# Editing a nanobody against a bacterial SEC-C domain-containing protein

The target, a bacterial SEC-C domain-containing protein: MAASDPCPCGRGERFGSCCGAMHAGAEAPTAERLMRARYSAFVVGDADFLLASWHPGTRPDASEFELEADTKWLRLLVEATELGGPFDQTGTVTFAAIGRTSEGRFEQREHSRFLRGGSTGWQYVDGDSMD

The starting nanobody, numbered sequentially along its chain: QVQLVETGGGLVQTGGSLRLSCKASGRDFSFYTFGWFRQAPGKERDFVAKILASGDSITYADSVKGRFTISRDNASNMVYLLMNNLKPEDTAVYYCAAKKYGFYVTNRPSDFSYWGQGTQVTVSS

This is the structural model for those sequences.
Amino acid sequence: MAASDPCPCGRGERFGSCCGAMHAGAEAPTAERLMRARYSAFVVGDADFLLASWHPGTRPDASEFELEADTKWLRLLVEATELGGPFDQTGTVTFAAIGRTSEGRFEQREHSRFLRGGSTGWQYVDGDSMD
Amino acid sequence: QVQLVETGGGLVQTGGSLRLSCKASGRDFSFYTFGWFRQAPGKERDFVAKILASGDSITYADSVKGRFTISRDNASNMVYLLMNNLKPEDTAVYYCAAKKYGFYVTNRPSDFSYWGQGTQVTVSS
Repeated sequence: MAASDPCPCGRGERFGSCCGAMHAGAEAPTAERLMRARYSAFVVGDADFLLASWHPGTRPDASEFELEADTKWLRLLVEATELGGPFDQTGTVTFAAIGRTSEGRFEQREHSRFLRGGSTGWQYVDGDSMD
Repeated sequence: QVQLVETGGGLVQTGGSLRLSCKASGRDFSFYTFGWFRQAPGKERDFVAKILASGDSITYADSVKGRFTISRDNASNMVYLLMNNLKPEDTAVYYCAAKKYGFYVTNRPSDFSYWGQGTQVTVSS
């Protein structure tokens, strides 16, 4: 993905000045921005960013972590946030992601929990899958 | 939204073979990643094998590579584990597990949402 491409996260900015900047080392200013950067990392296959932005207490072992390589992610819809702002220590994001595989289209919905900290500014803790 | 039932366990001699079957009932079988896990007495559930929904990517634990084969049949909603050259250390309750296809998968039991009741495999010397 080129820096001049539209960012997959759907904020209307170019990748290099949006999620790509966070993949390159900029800190996420909010939980929502970290969640969008992680979505974009799934789109581009950046496993290193995903592991770096994962809370150490919930992070999977790198040797056991496998991205679903055949998914084409089509759209991200952020449905709600709770806390996660520039001065908060915790936050949540509820989102829906629409993907496609050879078996057809599917939707992944999650209520995700985040903590402020780490080199990425915020870290993903865990989440509840929603129908 | 998927129920799993394992069959095919039993008692077998060292060097023997068994085939475990896992019948999945529910909708959208082709959108699930399936795994086999095993649990020996007093131990945690250990990863054995998984087969991803997309592209049929397959992963085995190092201890079973070359001896065990995972497969799936989308037409019959079945997942199989063919176990050859069995050893006493393979003795365990074997579980079929499933997770809906999404962003990633790991070998951790906690990443799988649906579990069967298990089937006992005992390998005698």

All structures and effects on binding here are a model's predictions, not measurements.

1. The first trial paired T33N in CDR1 with F103K in CDR3, and was predicted to stabilize the complex. Asn33 hydrogen-bonded to target Glu68, which threonine had only brushed. Lys103 gave up some of phenylalanine's hydrophobic contacts, but still lay against target Phe42 and Trp73 and added a salt bridge to Glu110. Lysine's long carbon chain and charged tip plausibly suit this mixed pocket. The pair became the reference, the running best.

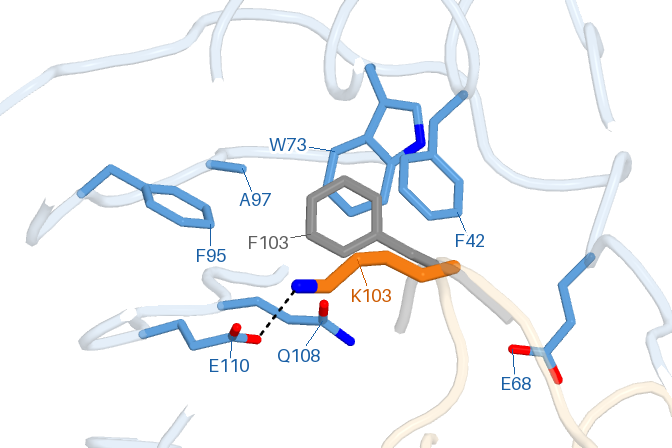
F103K near target Phe42, Trp73 and Glu110, with the old side chain gray, the new one orange and target residues blue. The close-ups each come from a single predicted structure, whose polar contacts are dashed; the text goes by what most predictions agree on, which may be fewer bonds.

2. K100P and R108K, both in CDR3, gave a poorer predicted binder. Proline lost Lys100's hydrogen bonds to target Glu107 and Gln108. Lys108 traded arginine's contacts with target Thr58, Arg59 and Pro60 for a salt bridge to Asp61. Either loss could have mattered.

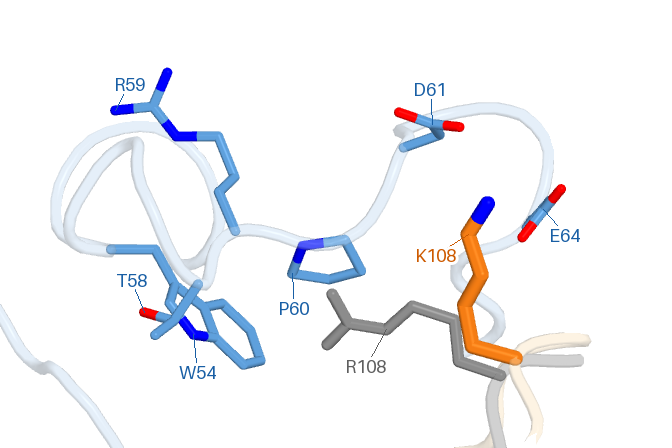
R108K beside target Thr58, Arg59, Pro60 and Asp61.

3. With Y101R, V105I and N107T in CDR3, the predicted effect was positive. Tyr101 had rested against target Asp70, whereas arginine formed a salt bridge with it. Thr107 hydrogen-bonded to target Glu64, which asparagine had scarcely reached, and Ile105 kept valine's backbone bond to Glu66. Better pairing with these acidic residues probably helped, and all three edits entered the reference.

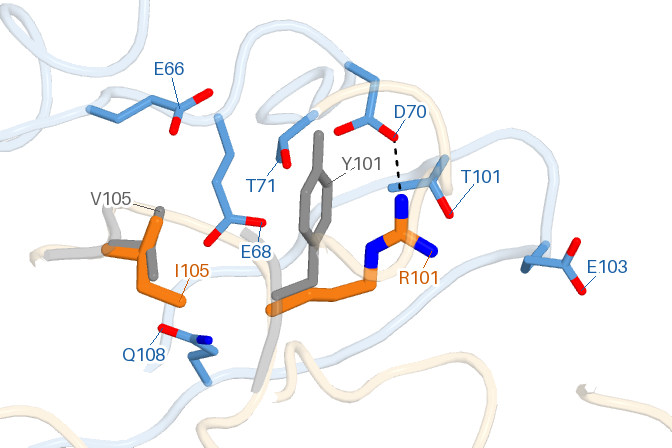
Y101R and V105I near target Glu66, Glu68 and Asp70.

4. S30L in CDR1 and I105P in CDR3 were predicted to destabilize the complex severely. Leu30 made less contact with target Glu103 than serine had. Proline, which has no backbone NH to donate, lost Ile105's backbone bond to target Glu66. The binder's Lys50 and Ser57 also let go of that glutamate.

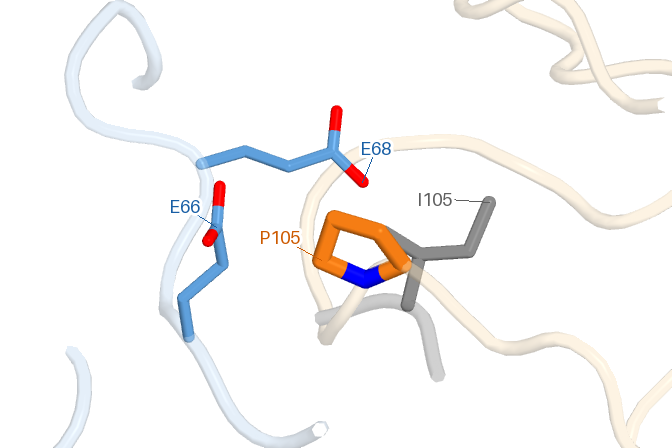
I105P beside target Glu66 and Glu68.

5. After S30Y and R101N, the nanobody was far less likely to bind, by the model. No reliable pose emerged, so the new contacts are unknown. Asparagine could not have reproduced Arg101's salt bridge to target Asp70, and tyrosine may have been too bulky for Ser30's place against target Glu103.

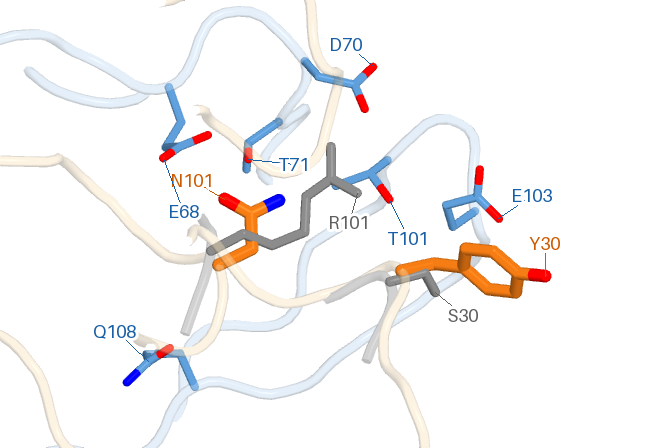
R101N and S30Y with target Asp70, Thr101 and Glu103.

6. F31I in CDR1 plus G102L in CDR3 made a much poorer predicted binder, which the model could not place with confidence. Phe31 had leaned on target Glu103 and Phe106, and Gly102's backbone had bonded to target Glu68 and Thr71. Leucine may have crowded that close approach, while isoleucine removed an aromatic face.

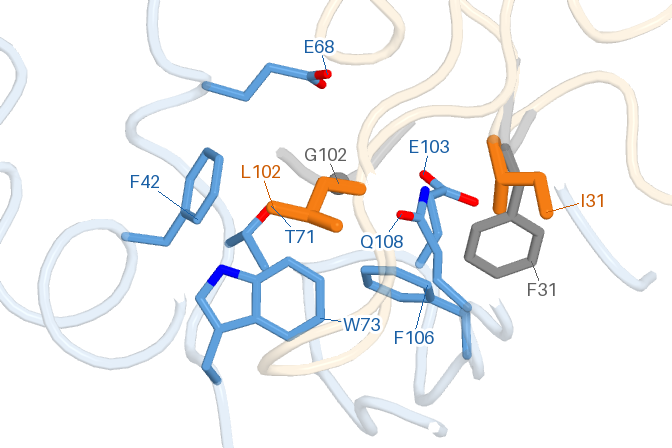
G102L and F31I, laid onto the reference pose, near target Glu68, Thr71 and Phe106.

7. Combining F31W, G102A and I105P had a strongly negative predicted effect and left the pose uncertain. Tryptophan enlarged the ring facing target Phe106, alanine added a methyl group where glycine had approached target Glu68 and Thr71, and proline again removed the backbone NH at binder position 105. Their effects could not be separated.

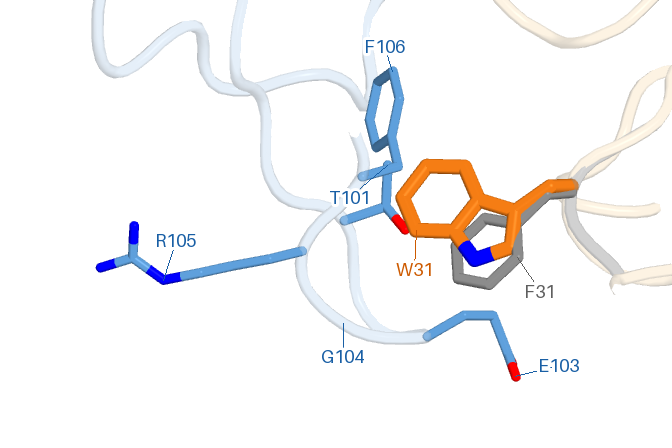
F31W, laid onto the reference pose, near target Glu103, Gly104 and Phe106.

8. S54H in CDR2, with G102H and K103N in CDR3, was predicted to destabilize the complex greatly. His54 gained hydrogen bonds to target Asp70 and Ser102, and His102 to target Gln108 and Glu110. However, Gly102's backbone bond to target Thr71 disappeared, as did Lys103's salt bridge to Glu110. The new bonds apparently did not compensate.

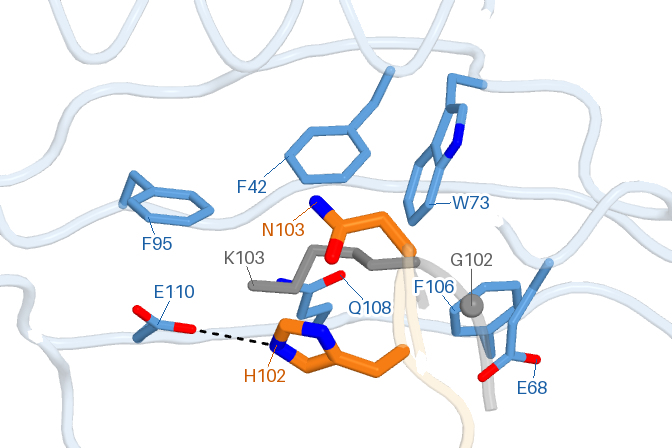
K103N and G102H among target Phe42, Trp73, Gln108 and Glu110.

9. S54I in CDR2 and Y104W in CDR3 left the design much less likely to bind, by the model. Isoleucine pressed a nonpolar group against target Asp70, which serine had only grazed. Tryptophan kept Tyr104's contacts with target Phe42, Trp54 and Phe65 but lost Leu67. A shielded charge or an ill-fitting ring could each explain the drop.

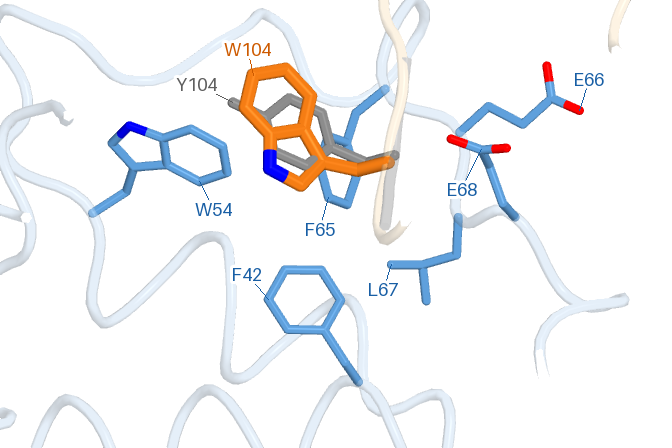
Y104W among target Phe42, Trp54, Phe65 and Leu67.

10. K50R in CDR2 and T106S in CDR3 left predicted binding essentially unchanged, and the reference stayed. Arginine did not maintain Lys50's salt bridge to target Glu66, and serine lost Thr106's packing against target Pro60 and Phe65. The binder's Ile105 gained contact with target Glu66 and Glu68, but the contacts do not clearly explain this tolerance.

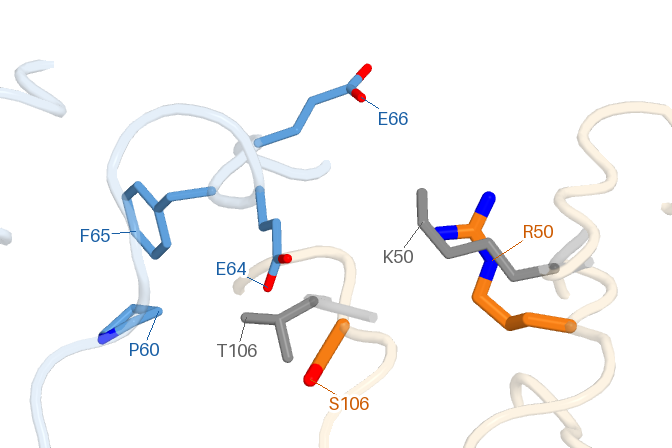
T106S and K50R near target Pro60, Phe65 and Glu66.

11. For N33L in CDR1 and S57V in CDR2, the predicted effect was sharply negative. Asn33 and Ser57 had hydrogen-bonded to target Glu68 and Glu66, respectively, and neither replacement held a lasting contact. Nonpolar side chains cannot donate such bonds, a likely reason for the decline.

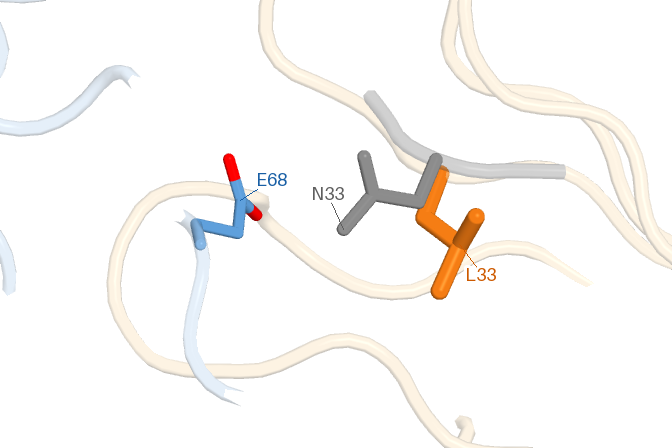
N33L beside target Glu68.

12. F31W and R108K, tried together, produced a better predicted binder. Tryptophan kept phenylalanine's contacts with target Glu103 and Phe106 and extended them to Gly104. Lys108 exchanged arginine's contacts with target Thr58 and Pro60 for a salt bridge to Glu64. Both edits joined the reference. Their earlier setbacks, in trials 7 and 2, may therefore have come from the accompanying edits or a different background.

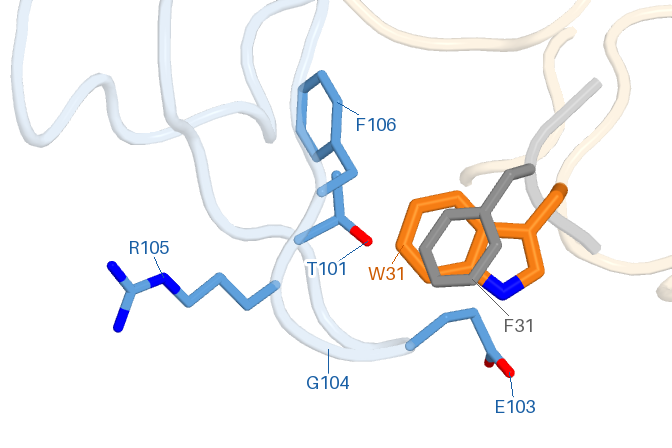
F31W against target Glu103, Gly104 and Phe106.

13. W31R and S57Y were predicted to destabilize the complex markedly. Arginine lost tryptophan's packing on target Glu103, Gly104 and Phe106, and found no steady partner despite the nearby negative charge. Tyr57 rested on target Ala69 and Asp70 instead of bonding to Glu66 as serine had.

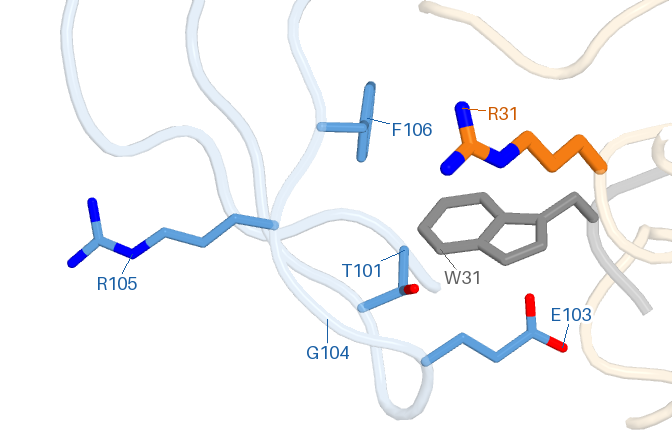
W31R near target Glu103, Gly104 and Phe106.

14. N33L with Y104L gave a far poorer predicted binder, with no dependable pose. Leu33 could not supply asparagine's hydrogen bond to target Glu68. Leu104 may also have underfilled the space tyrosine had occupied among target Phe42, Trp54, Phe65 and Leu67.

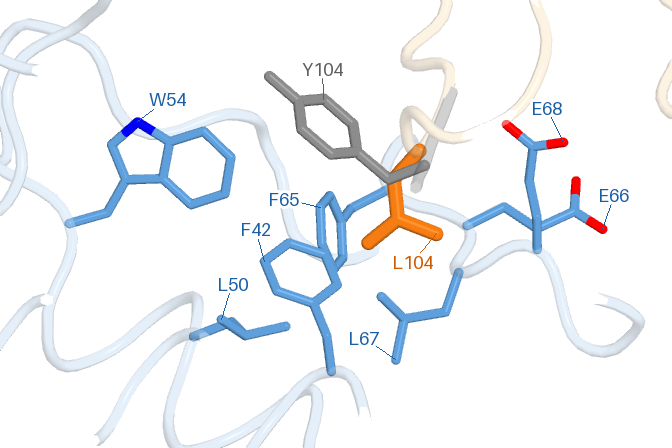
Y104L, laid onto the reference pose, among target Phe42, Trp54, Phe65 and Leu67.

15. By the model, W31Q and K103I made binding much less likely. Glutamine kept only a glancing contact with target Glu103 where tryptophan had covered a broad patch. Ile103 preserved lysine's packing on target Phe42, Trp73 and Gln108, but not its salt bridge to Glu110. As in trials 1 and 8, the variant with lysine here fared better, though other edits always came along.

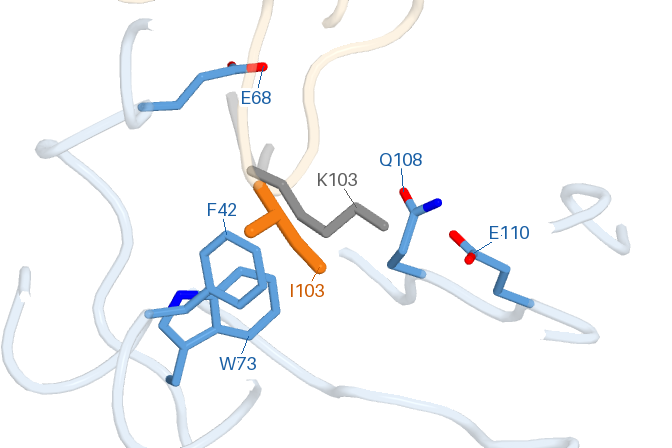
K103I among target Phe42, Trp73, Gln108 and Glu110.

16. L52Y in CDR2, with T106S and T107D in CDR3, had a large negative predicted effect, and no trustworthy pose resulted. Aspartate put a negative charge where Thr107 had bonded to target Glu64, inviting repulsion. Tyrosine may have crowded target Glu66 and Glu68, which Leu52 had only skimmed. T106S seems a weaker suspect, given trial 10.

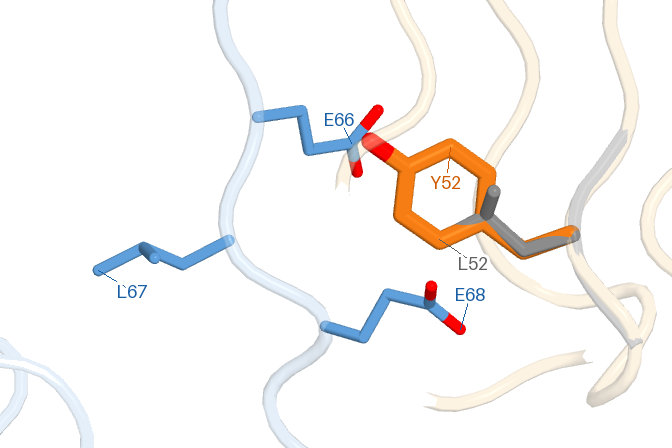
L52Y, laid onto the reference pose, near target Glu66, Leu67 and Glu68.

17. K50L and Y104F were predicted to destabilize the complex substantially. Phenylalanine retained tyrosine's packing partners, while leucine lost Lys50's salt bridge to target Glu66. That bridge had also vanished in trial 10 at no evident net cost, so its loss is an incomplete explanation. Removing the positive charge altogether, or tyrosine's hydroxyl, may have mattered.

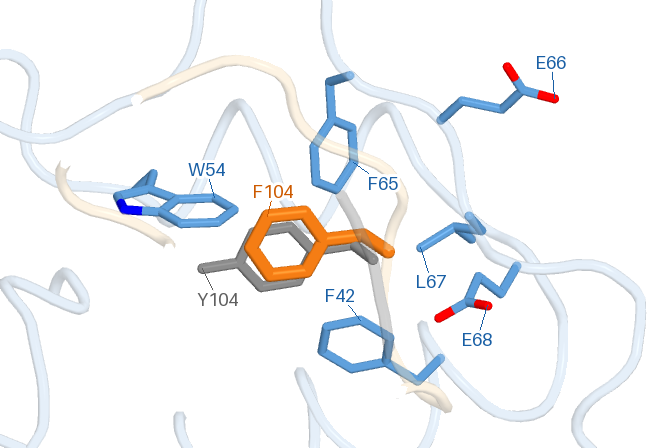
Y104F among target Phe42, Trp54, Phe65 and Leu67.

18. N33Q in CDR1, with S57T and T59A in CDR2, yielded a much poorer predicted binder without a settled pose. Asn33 and Ser57 had bonded to target Glu68 and Glu66, while the binder's Thr59 had hardly met Glu66. Glutamine and threonine can also donate hydrogen bonds, so length and shape may matter as well as polarity.

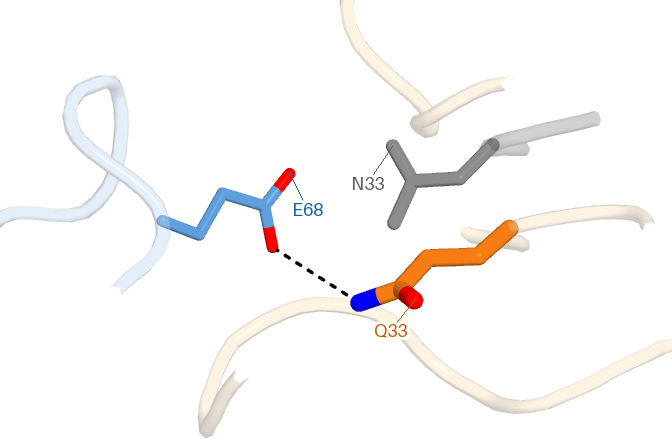
N33Q beside target Glu68.

The best design was the reference from trial 12, carrying F31W, T33N, Y101R, F103K, V105I, N107T and R108K. It was a far better predicted binder than the start, with a confidently modelled interface.

Its sequence: QVQLVETGGGLVQTGGSLRLSCKASGRDFSWYNFGWFRQAPGKERDFVAKILASGDSITYADSVKGRFTISRDNASNMVYLLMNNLKPEDTAVYYCAAKKRGKYITTKPSDFSYWGQGTQVTVSS

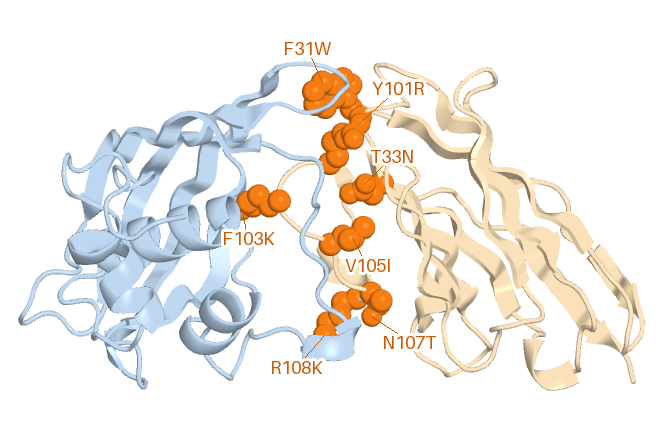
The final complex, with the target pale blue, the binder pale orange and side chains that differ from the start as orange spheres.

Against this target, the predictions favor positive charges and hydrogen-bond donors around an aromatic anchor, although no edit was tested alone. CDR3 carries most of the interface. The binder's Tyr104 sits among target Phe42, Trp54, Phe65 and Leu67, with Thr106 against Pro60 and Phe65. Gly102, Lys103 and Ile105 make backbone bonds along the target loop from Glu66 to Thr71. In CDR1, a large aromatic at position 31 covers target Glu103, Gly104 and Phe106.

Around these, the favored design pairs binder Arg101 with target Asp70, Lys103 with Glu110, Lys108 with Glu64, and Lys50 with Glu66. Short polar side chains at binder positions 30, 33, 57 and 107 bond to target Glu103, Glu68, Glu66 and Glu64, respectively.

The predictions argue against proline at binder position 100 or 105, any side chain at 102, replacing Tyr104, and losing the aromatic ring at 31. They also disfavor nonpolar or acidic replacements for the residues that pair with the target's carboxylates.